Scientist: The target is a bacterial acylphosphatase, with this sequence: MKQSSRERLVADVHGRVQGVGFRVYVHDVAQALGISGSVKNCRDGSVRVEAEGPRDLLDRLLLALRAGPPAARVERVTEAWSEARGVERFTILPM

The starting minibinder is: MSEREREREAERLRELKKLINKVMKRAVEDEDEDLALFLNFLDDQVQHGIYPDGDPEEALKKIKKAVKKNRKKFPKKYAKDFEKMLKIA

This is the structural model for those sequences.
Amino acid sequence: MKQSSRERLVADVHGRVQGVGFRVYVHDVAQALGISGSVKNCRDGSVRVEAEGPRDLLDRLLLALRAGPPAARVERVTEAWSEARGVERFTILPM
Amino acid sequence: MSEREREREAERLRELKKLINKVMKRAVEDEDEDLALFLNFLDDQVQHGIYPDGDPEEALKKIKKAVKKNRKKFPKKYAKDFEKMLKIA
């Protein structure tokens, strides 16, 4: 029996977070952690991250989102949690 | 005068944004990660230049330079899309 149960995180990152390399930063963190999901820019200026994996790894992703890449100014990160849907890759999506 | 020129440059960036997103949808569908990452970089330059405190002329120059340098690294089916980007930038 696997110890890890997979969860799903939907996070919206607010601040000066577009045009600053945020999506590649998230992609690289997710790849290093083995997290699946997606990241995209939203019309309201935020970055949306949808991620699936073990809760402890998703918590590490959240810490990285709050930090952001050097050029970003992260003001707020919202979270919503649910069960994983079985997404297998991490993809940067168009708006 | 310089405000009108800045606004025309910002409009060119918004036009580029539409084209970049269109090509990026194809890149994601084709699972061409290198192209998707390149287009993501271009999209960042557009967004950076569109901010009220941004420099749209600088963003246009960066996009034009990057497309000229890199377009031949990608499949020829994208050649017309890159040509359109160069005409706008």

Colleague: Every structure and change in binding that we discuss is computed, not measured.

Scientist: The binder's M24, in helix 1, rests against target I92 and P94. Its loop residue Y51 touches target R16 and Q18, hydrogen bonding to the latter's backbone. Would ordering M24->D/Y51->W give me a better binder?

Colleague: No, a far worse one is predicted, with no reliable bound arrangement. Placing a charge against nonpolar residues may be costly, as may enlarging the loop's ring, but this candidate cannot separate the two. The starting design remains our template, the best so far.

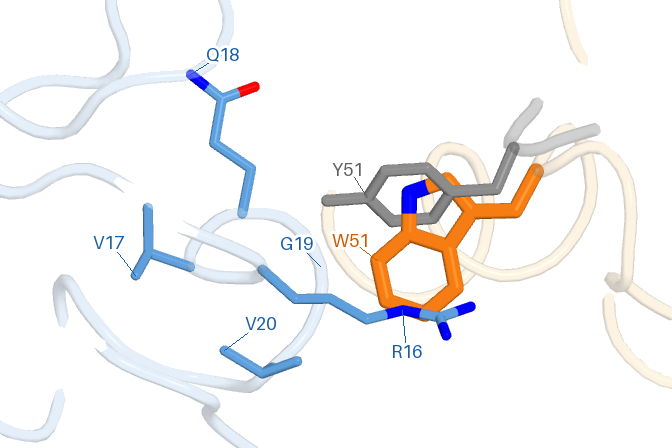
Y51->W is shown near target R16, V17, Q18, G19 and V20, with the old side chain gray, the new one orange and target residues blue. Dashes in these pictures mark polar contacts in a single prediction; the text counts only contacts that most of the models share.

Scientist: In binder helix 2, N40 hydrogen bonds to target R23 and lies against it and target I92. With N40->W, does the binder become less sticky?

Colleague: Yes, much less sticky in the prediction. No convincing complex forms, probably because tryptophan is too bulky for this space.

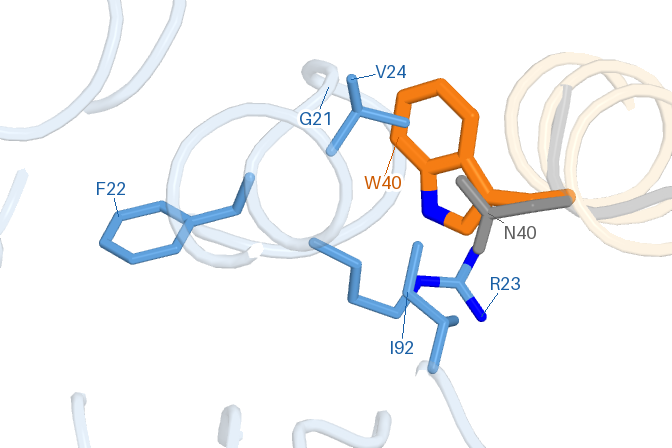
N40->W is overlaid on the template's pose, near target G21, F22, R23, V24 and I92.

Scientist: Binder E33, also in helix 2, hydrogen bonds to target H27. If I introduce E33->L, what happens to binding?

Colleague: Predicted binding decreases sharply. Leucine's side chain cannot hydrogen bond and finds no lasting contact, suggesting that this spot needs a polar partner for the histidine.

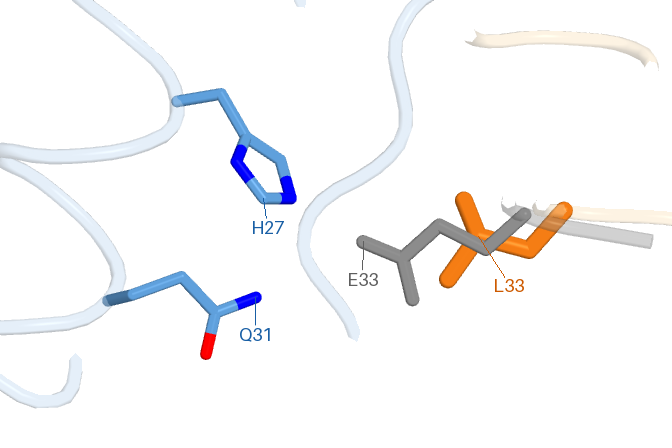
E33->L is shown with target H27 and Q31.

Scientist: Binder K25, in helix 1, leans on target P94, while binder Y51 meets target R16 and Q18. Does K25->W/Y51->W leave affinity intact?

Colleague: No, computed affinity drops. Binder W25 touches target L93 and P94, and binder N21 gains contact with that proline. Binder W51 keeps the backbone hydrogen bond but loses the tyrosine's packing. Either mutation could be responsible; added contacts do not guarantee a better fit.

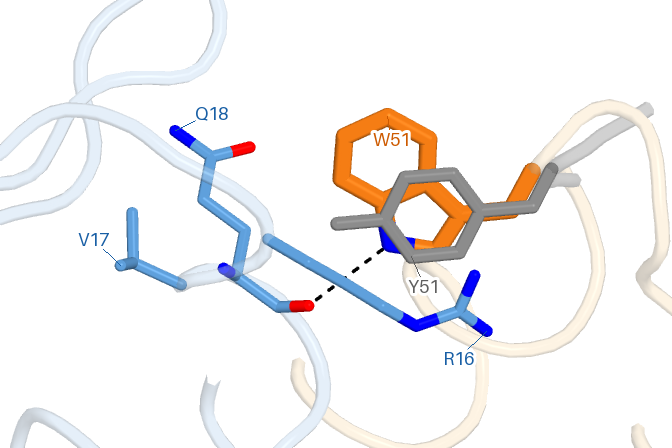
Y51->W is shown with target R16, V17 and Q18.

Scientist: Binder N21, in helix 1, hydrogen bonds to the backbone of target M95. Does N21->S reduce affinity?

Colleague: Yes, predicted affinity falls steeply, and the binder's placement becomes uncertain. Serine is also polar, but is probably too short to reach that backbone.

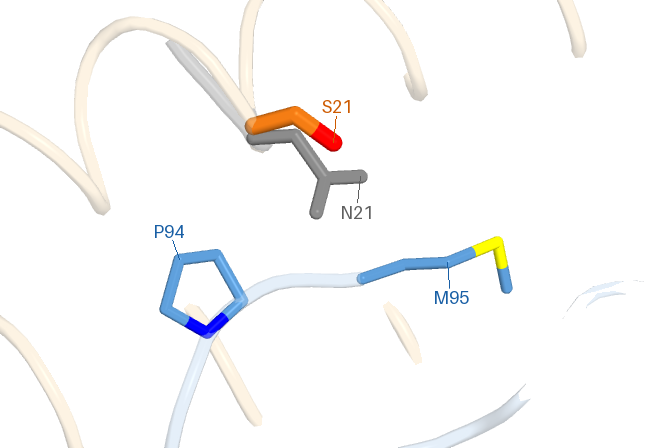
N21->S is overlaid on the template's pose, near target P94 and M95.

Scientist: Back at binder M24, which sits against target I92 and P94, would M24->V be a gain or a loss?

Colleague: A large predicted loss, leaving no trustworthy binding geometry. Being nonpolar seems insufficient: valine lacks methionine's reach and flexibility, and branching near the backbone suits a helix less well.

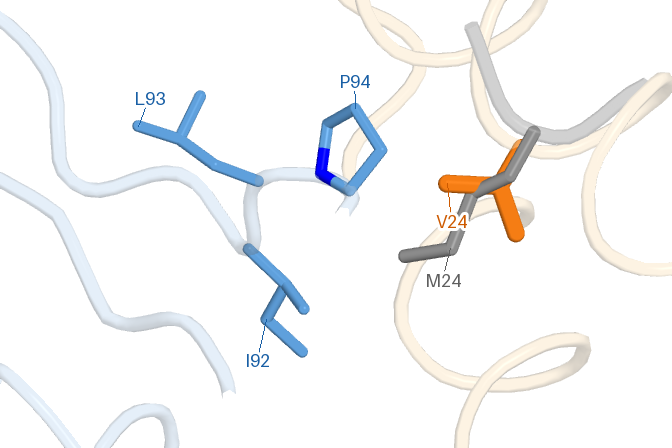
M24->V is shown with target I92, L93 and P94.

Scientist: Binder D43, in helix 2, forms a salt bridge with target R23. Would ordering D43->Q improve on the template?

Colleague: No, expect a far worse binder. The prediction settles on no clear complex. Glutamine can hydrogen bond but is neutral, so the negative charge facing the arginine probably matters.

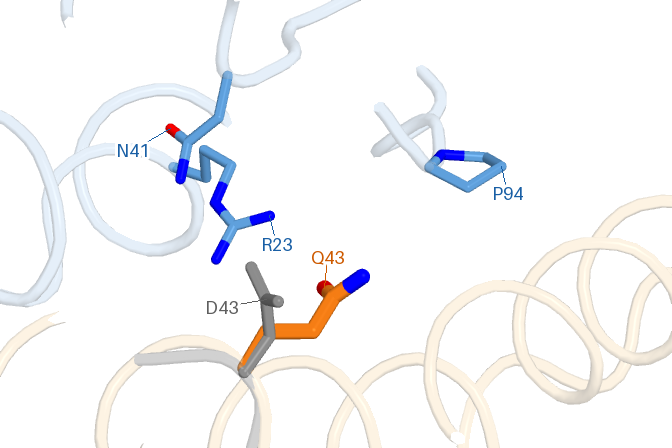
D43->Q is overlaid on the template's pose, near target R23, N41 and P94.

Scientist: Glutamate is closer in length to the binder methionine touching target I92 and P94. With M24->E, does the binder become less sticky?

Colleague: Yes, far less sticky, as modelled. Binder E24 touches only target P94. The hydrogen bond from binder N21 to target M95 disappears, as does the salt bridge from binder E31 to target R89. Taken with valine, this suggests the position needs both length and nonpolar character.

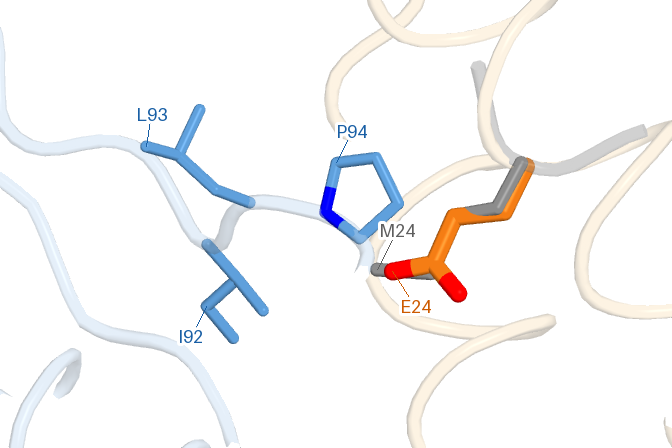
M24->E is shown with target I92, L93 and P94.

Scientist: Binder V28, in helix 1, only grazes target T91, I92, L93 and P94. What happens if I introduce V28->H?

Colleague: Computed binding decreases greatly. Histidine still skims that stretch, but neither it nor binder M24 reaches target I92. The larger, more polar ring may disturb the neighbouring packing.

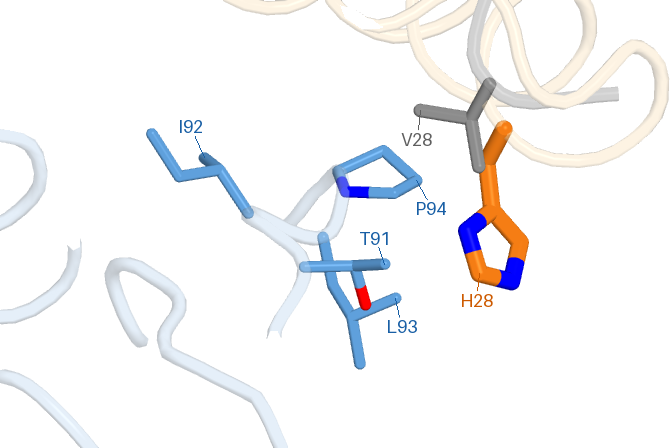
V28->H is shown with target T91, I92, L93 and P94.

Scientist: The binder's loop residue E31 pairs with target R89, and its L37, in helix 2, brushes target V24 and I92. Does E31->K/L37->K leave affinity intact?

Colleague: No, predicted affinity drops heavily. The salt bridge goes, and binder K37 only brushes target H27. Binder K17 also loses target M95, and binder E33 loses its bond to target H27. Repulsion from the arginine and a charge beside nonpolar residues are both plausible causes.

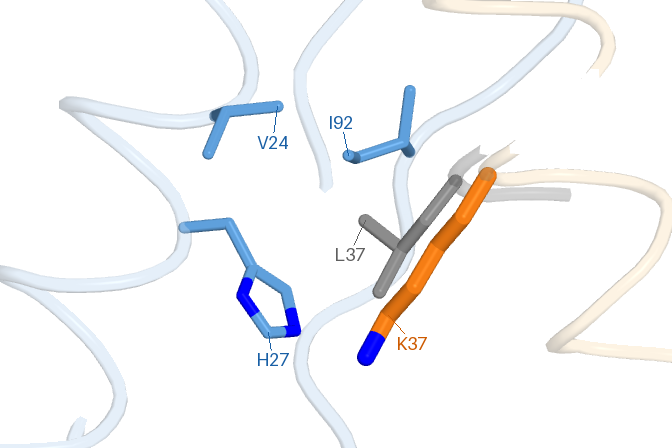
L37->K is shown with target V24, H27 and I92.

Scientist: Binder K17, in helix 1, lies against target M95, and binder E33 bonds to target H27. Does K17->L/E33->N reduce affinity?

Colleague: Yes, modelled affinity decreases. Neither new residue holds a steady contact. Binder D43 gains a hydrogen bond to target N41, but binder N40 and Q47 stop packing against target R23 and G19, respectively. Losing the histidine bond may contribute, as with E33->L, though neither mutation is isolated here.

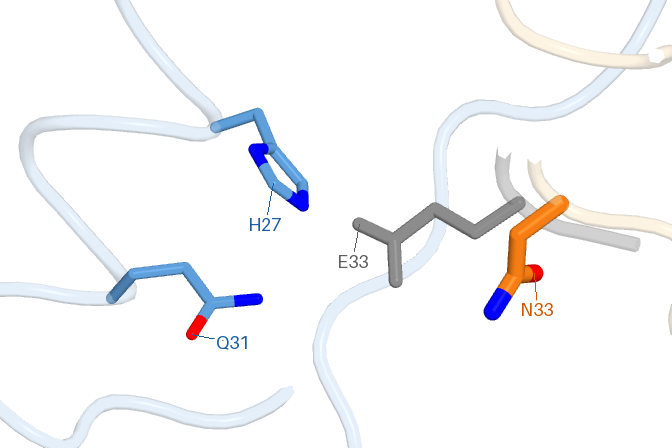
E33->N is shown with target H27 and Q31.

Scientist: Would K17->H alone, at that same contact with target M95, be a gain or a loss?

Colleague: A predicted gain, and this candidate becomes the template. Histidine keeps the methionine contact, and binder H48 now touches target G19 and hydrogen bonds to its backbone. Binder K25 and Q47 lose their packing against target P94 and G19, respectively. A flat ring may suit the sulfur-containing side chain better than flexible lysine or branched leucine does.

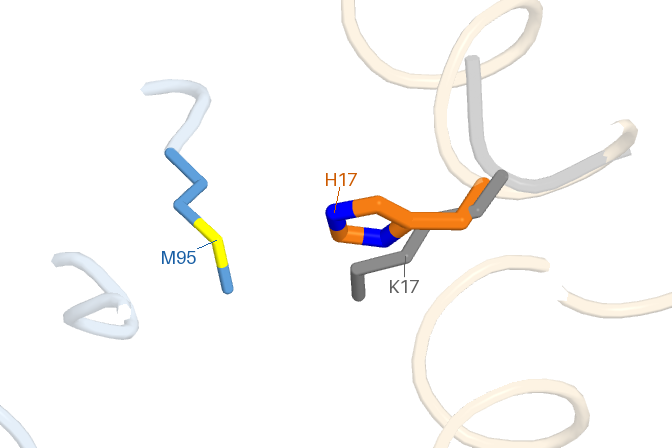
K17->H is shown with target M95.

Scientist: Binder N40 still hydrogen bonds to target R23 and nestles against it and target I92. Would ordering N40->A give me a better binder than I have now?

Colleague: Yes, a better binder is predicted, so the mutation joins the template. Alanine touches target I92 and bonds to target R23 through its own backbone. Binder L37 now packs against target V24, H27 and I92, although binder H48 lets go of target G19. A small residue may let the helix settle closer, which also fits the tryptophan result.

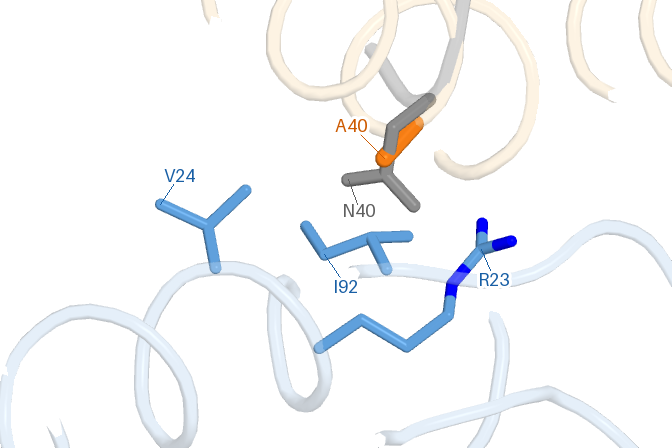
N40->A is shown with target R23, V24 and I92.

Scientist: In binder helix 2, A36 scarcely reaches target I92, and V46 has no persistent target contact. Suppose I introduce A36->I/V46->A. What happens to binding?

Colleague: Predicted binding increases, and both mutations carry forward. Binder I36 packs against target I92, binder A46 makes no steady contact, and binder Q47 gains a hydrogen bond to target N41. Meanwhile, binder L37 and A40 lose their packing with target I92, and binder V28 with target T91. Isoleucine plausibly fills a nonpolar gap, but the credit belongs to the pair.

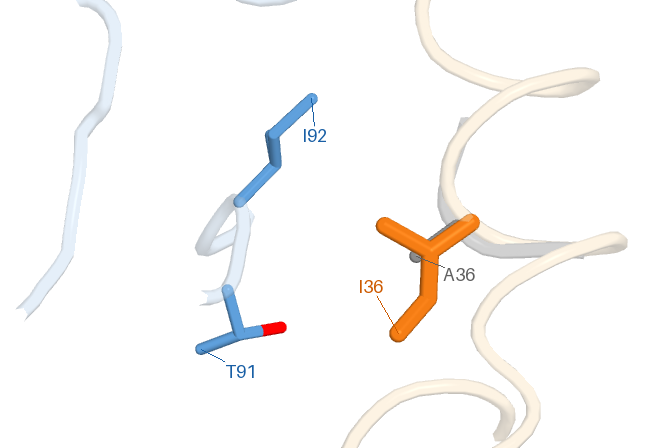
A36->I is shown with target T91 and I92.

Scientist: Binder Q47, in helix 2, now hydrogen bonds to target Q18 and N41. Does Q47->E leave affinity intact?

Colleague: Yes, computed affinity is about the same, and the template keeps glutamine. Glutamate retains the bond to target N41 and trades target Q18 for the backbone of target G19 and a salt bridge with target R23. The cost of stripping water from a charge may offset the new pairing.

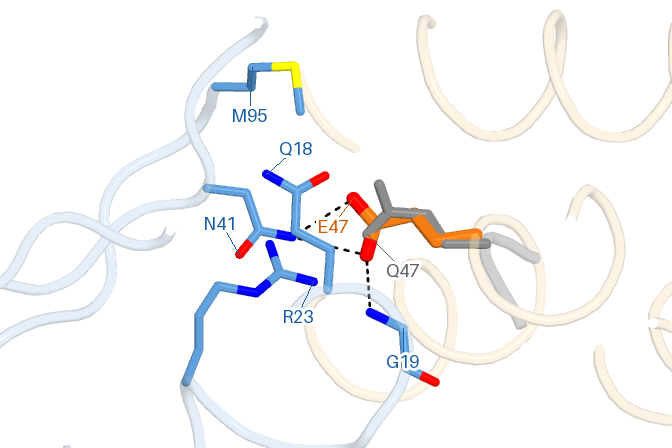
Q47->E is shown with target Q18, G19, R23, N41 and M95.

Scientist: Binder E31 makes the loop's salt bridge to target R89. Does E31->D reduce affinity?

Colleague: No, predicted affinity seems steady, so the template is unchanged. Aspartate preserves the bridge, suggesting that charge matters more here than length.

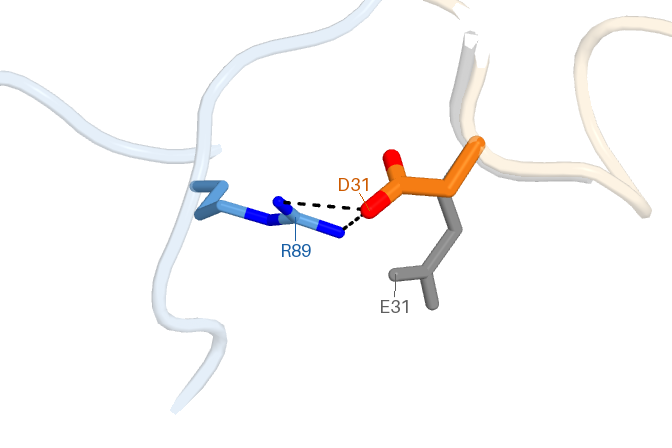
E31->D is shown with target R89.

Scientist: Binder K25 now makes only glancing contact with target P94. Would K25->G be a gain or a loss?

Colleague: Neither, by the prediction, and lysine stays in the template. Glycine has a similarly faint contact, so the lysine side chain probably contributes little to this interface.

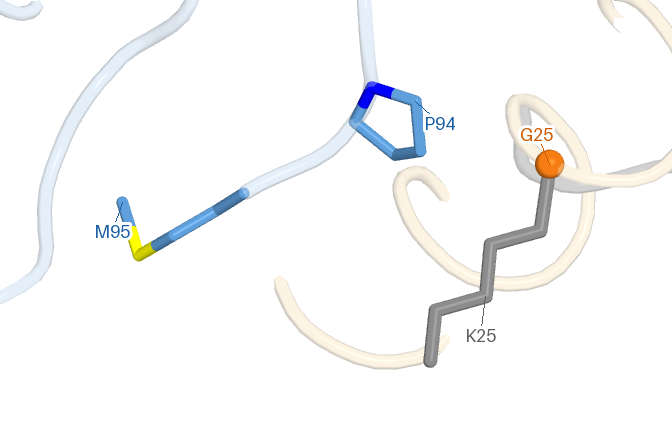
K25->G is shown with target P94 and M95.

Scientist: Binder Y51 rests on target R16 and bonds to the backbone of target Q18. Would ordering Y51->Q give me a better binder?

Colleague: No, expect a roughly equivalent one, so the template keeps tyrosine. Glutamine preserves the backbone bond and replaces the packing against target R16 with a hydrogen bond, apparently an even exchange.

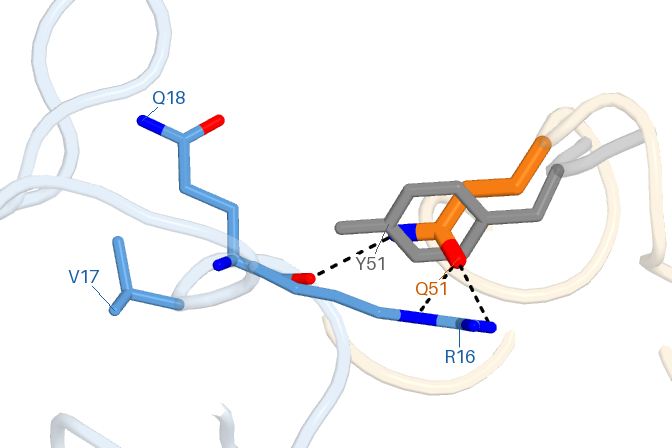
Y51->Q is shown with target R16, V17 and Q18.

Scientist: Which candidate ranks best overall?

Colleague: The one carrying K17->H/A36->I/N40->A/V46->A. It is predicted to bind far better than the starting design, with a confidently modelled interface. Its sequence is: MSEREREREAERLRELHKLINKVMKRAVEDEDEDLILFLAFLDDQAQHGIYPDGDPEEALKKIKKAVKKNRKKFPKKYAKDFEKMLKIA

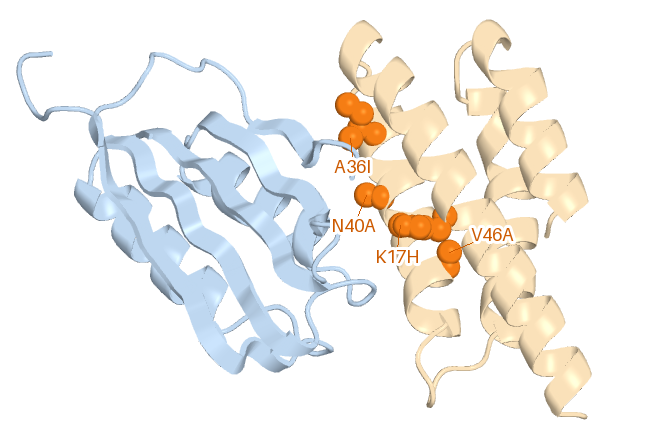
The whole final complex shows the target in pale blue and the binder in pale orange, with side chains that differ from the start as orange spheres.

Scientist: So what does this target want from a binder?

Colleague: The predictions favor well-fitted packing along the target's I92 to M95 stretch. There, binder H17 meets target M95, the long, nonpolar binder M24 meets target P94, and the compact binder V28 meets target L93, while binder N21 reaches the backbone of target M95. In helix 2, they favor a small alanine at binder position 40 and nonpolar neighbours: binder L37 against target V24 and H27, and binder I36, assessed only together with V46->A, against target I92.

They also favor acidic residues facing the target's arginines: binder D43 and D44 at target R23, either acid at binder position 31 for target R89, and binder D53 at target R16. Binder D44 also bonds to the backbone of target G19 and G21, although no candidate varies it or binder D53. Binder E33 supplies hydrogen bonds to target H27 and Q31.

Binder positions 25, 47 and 51 allow some latitude, accepting glycine, glutamate and glutamine, respectively. Elsewhere on the binder, the predictions argue against shortening N21, shortening or charging M24, putting bulky rings at 28 or 40, making E33 nonpolar, or neutralizing D43.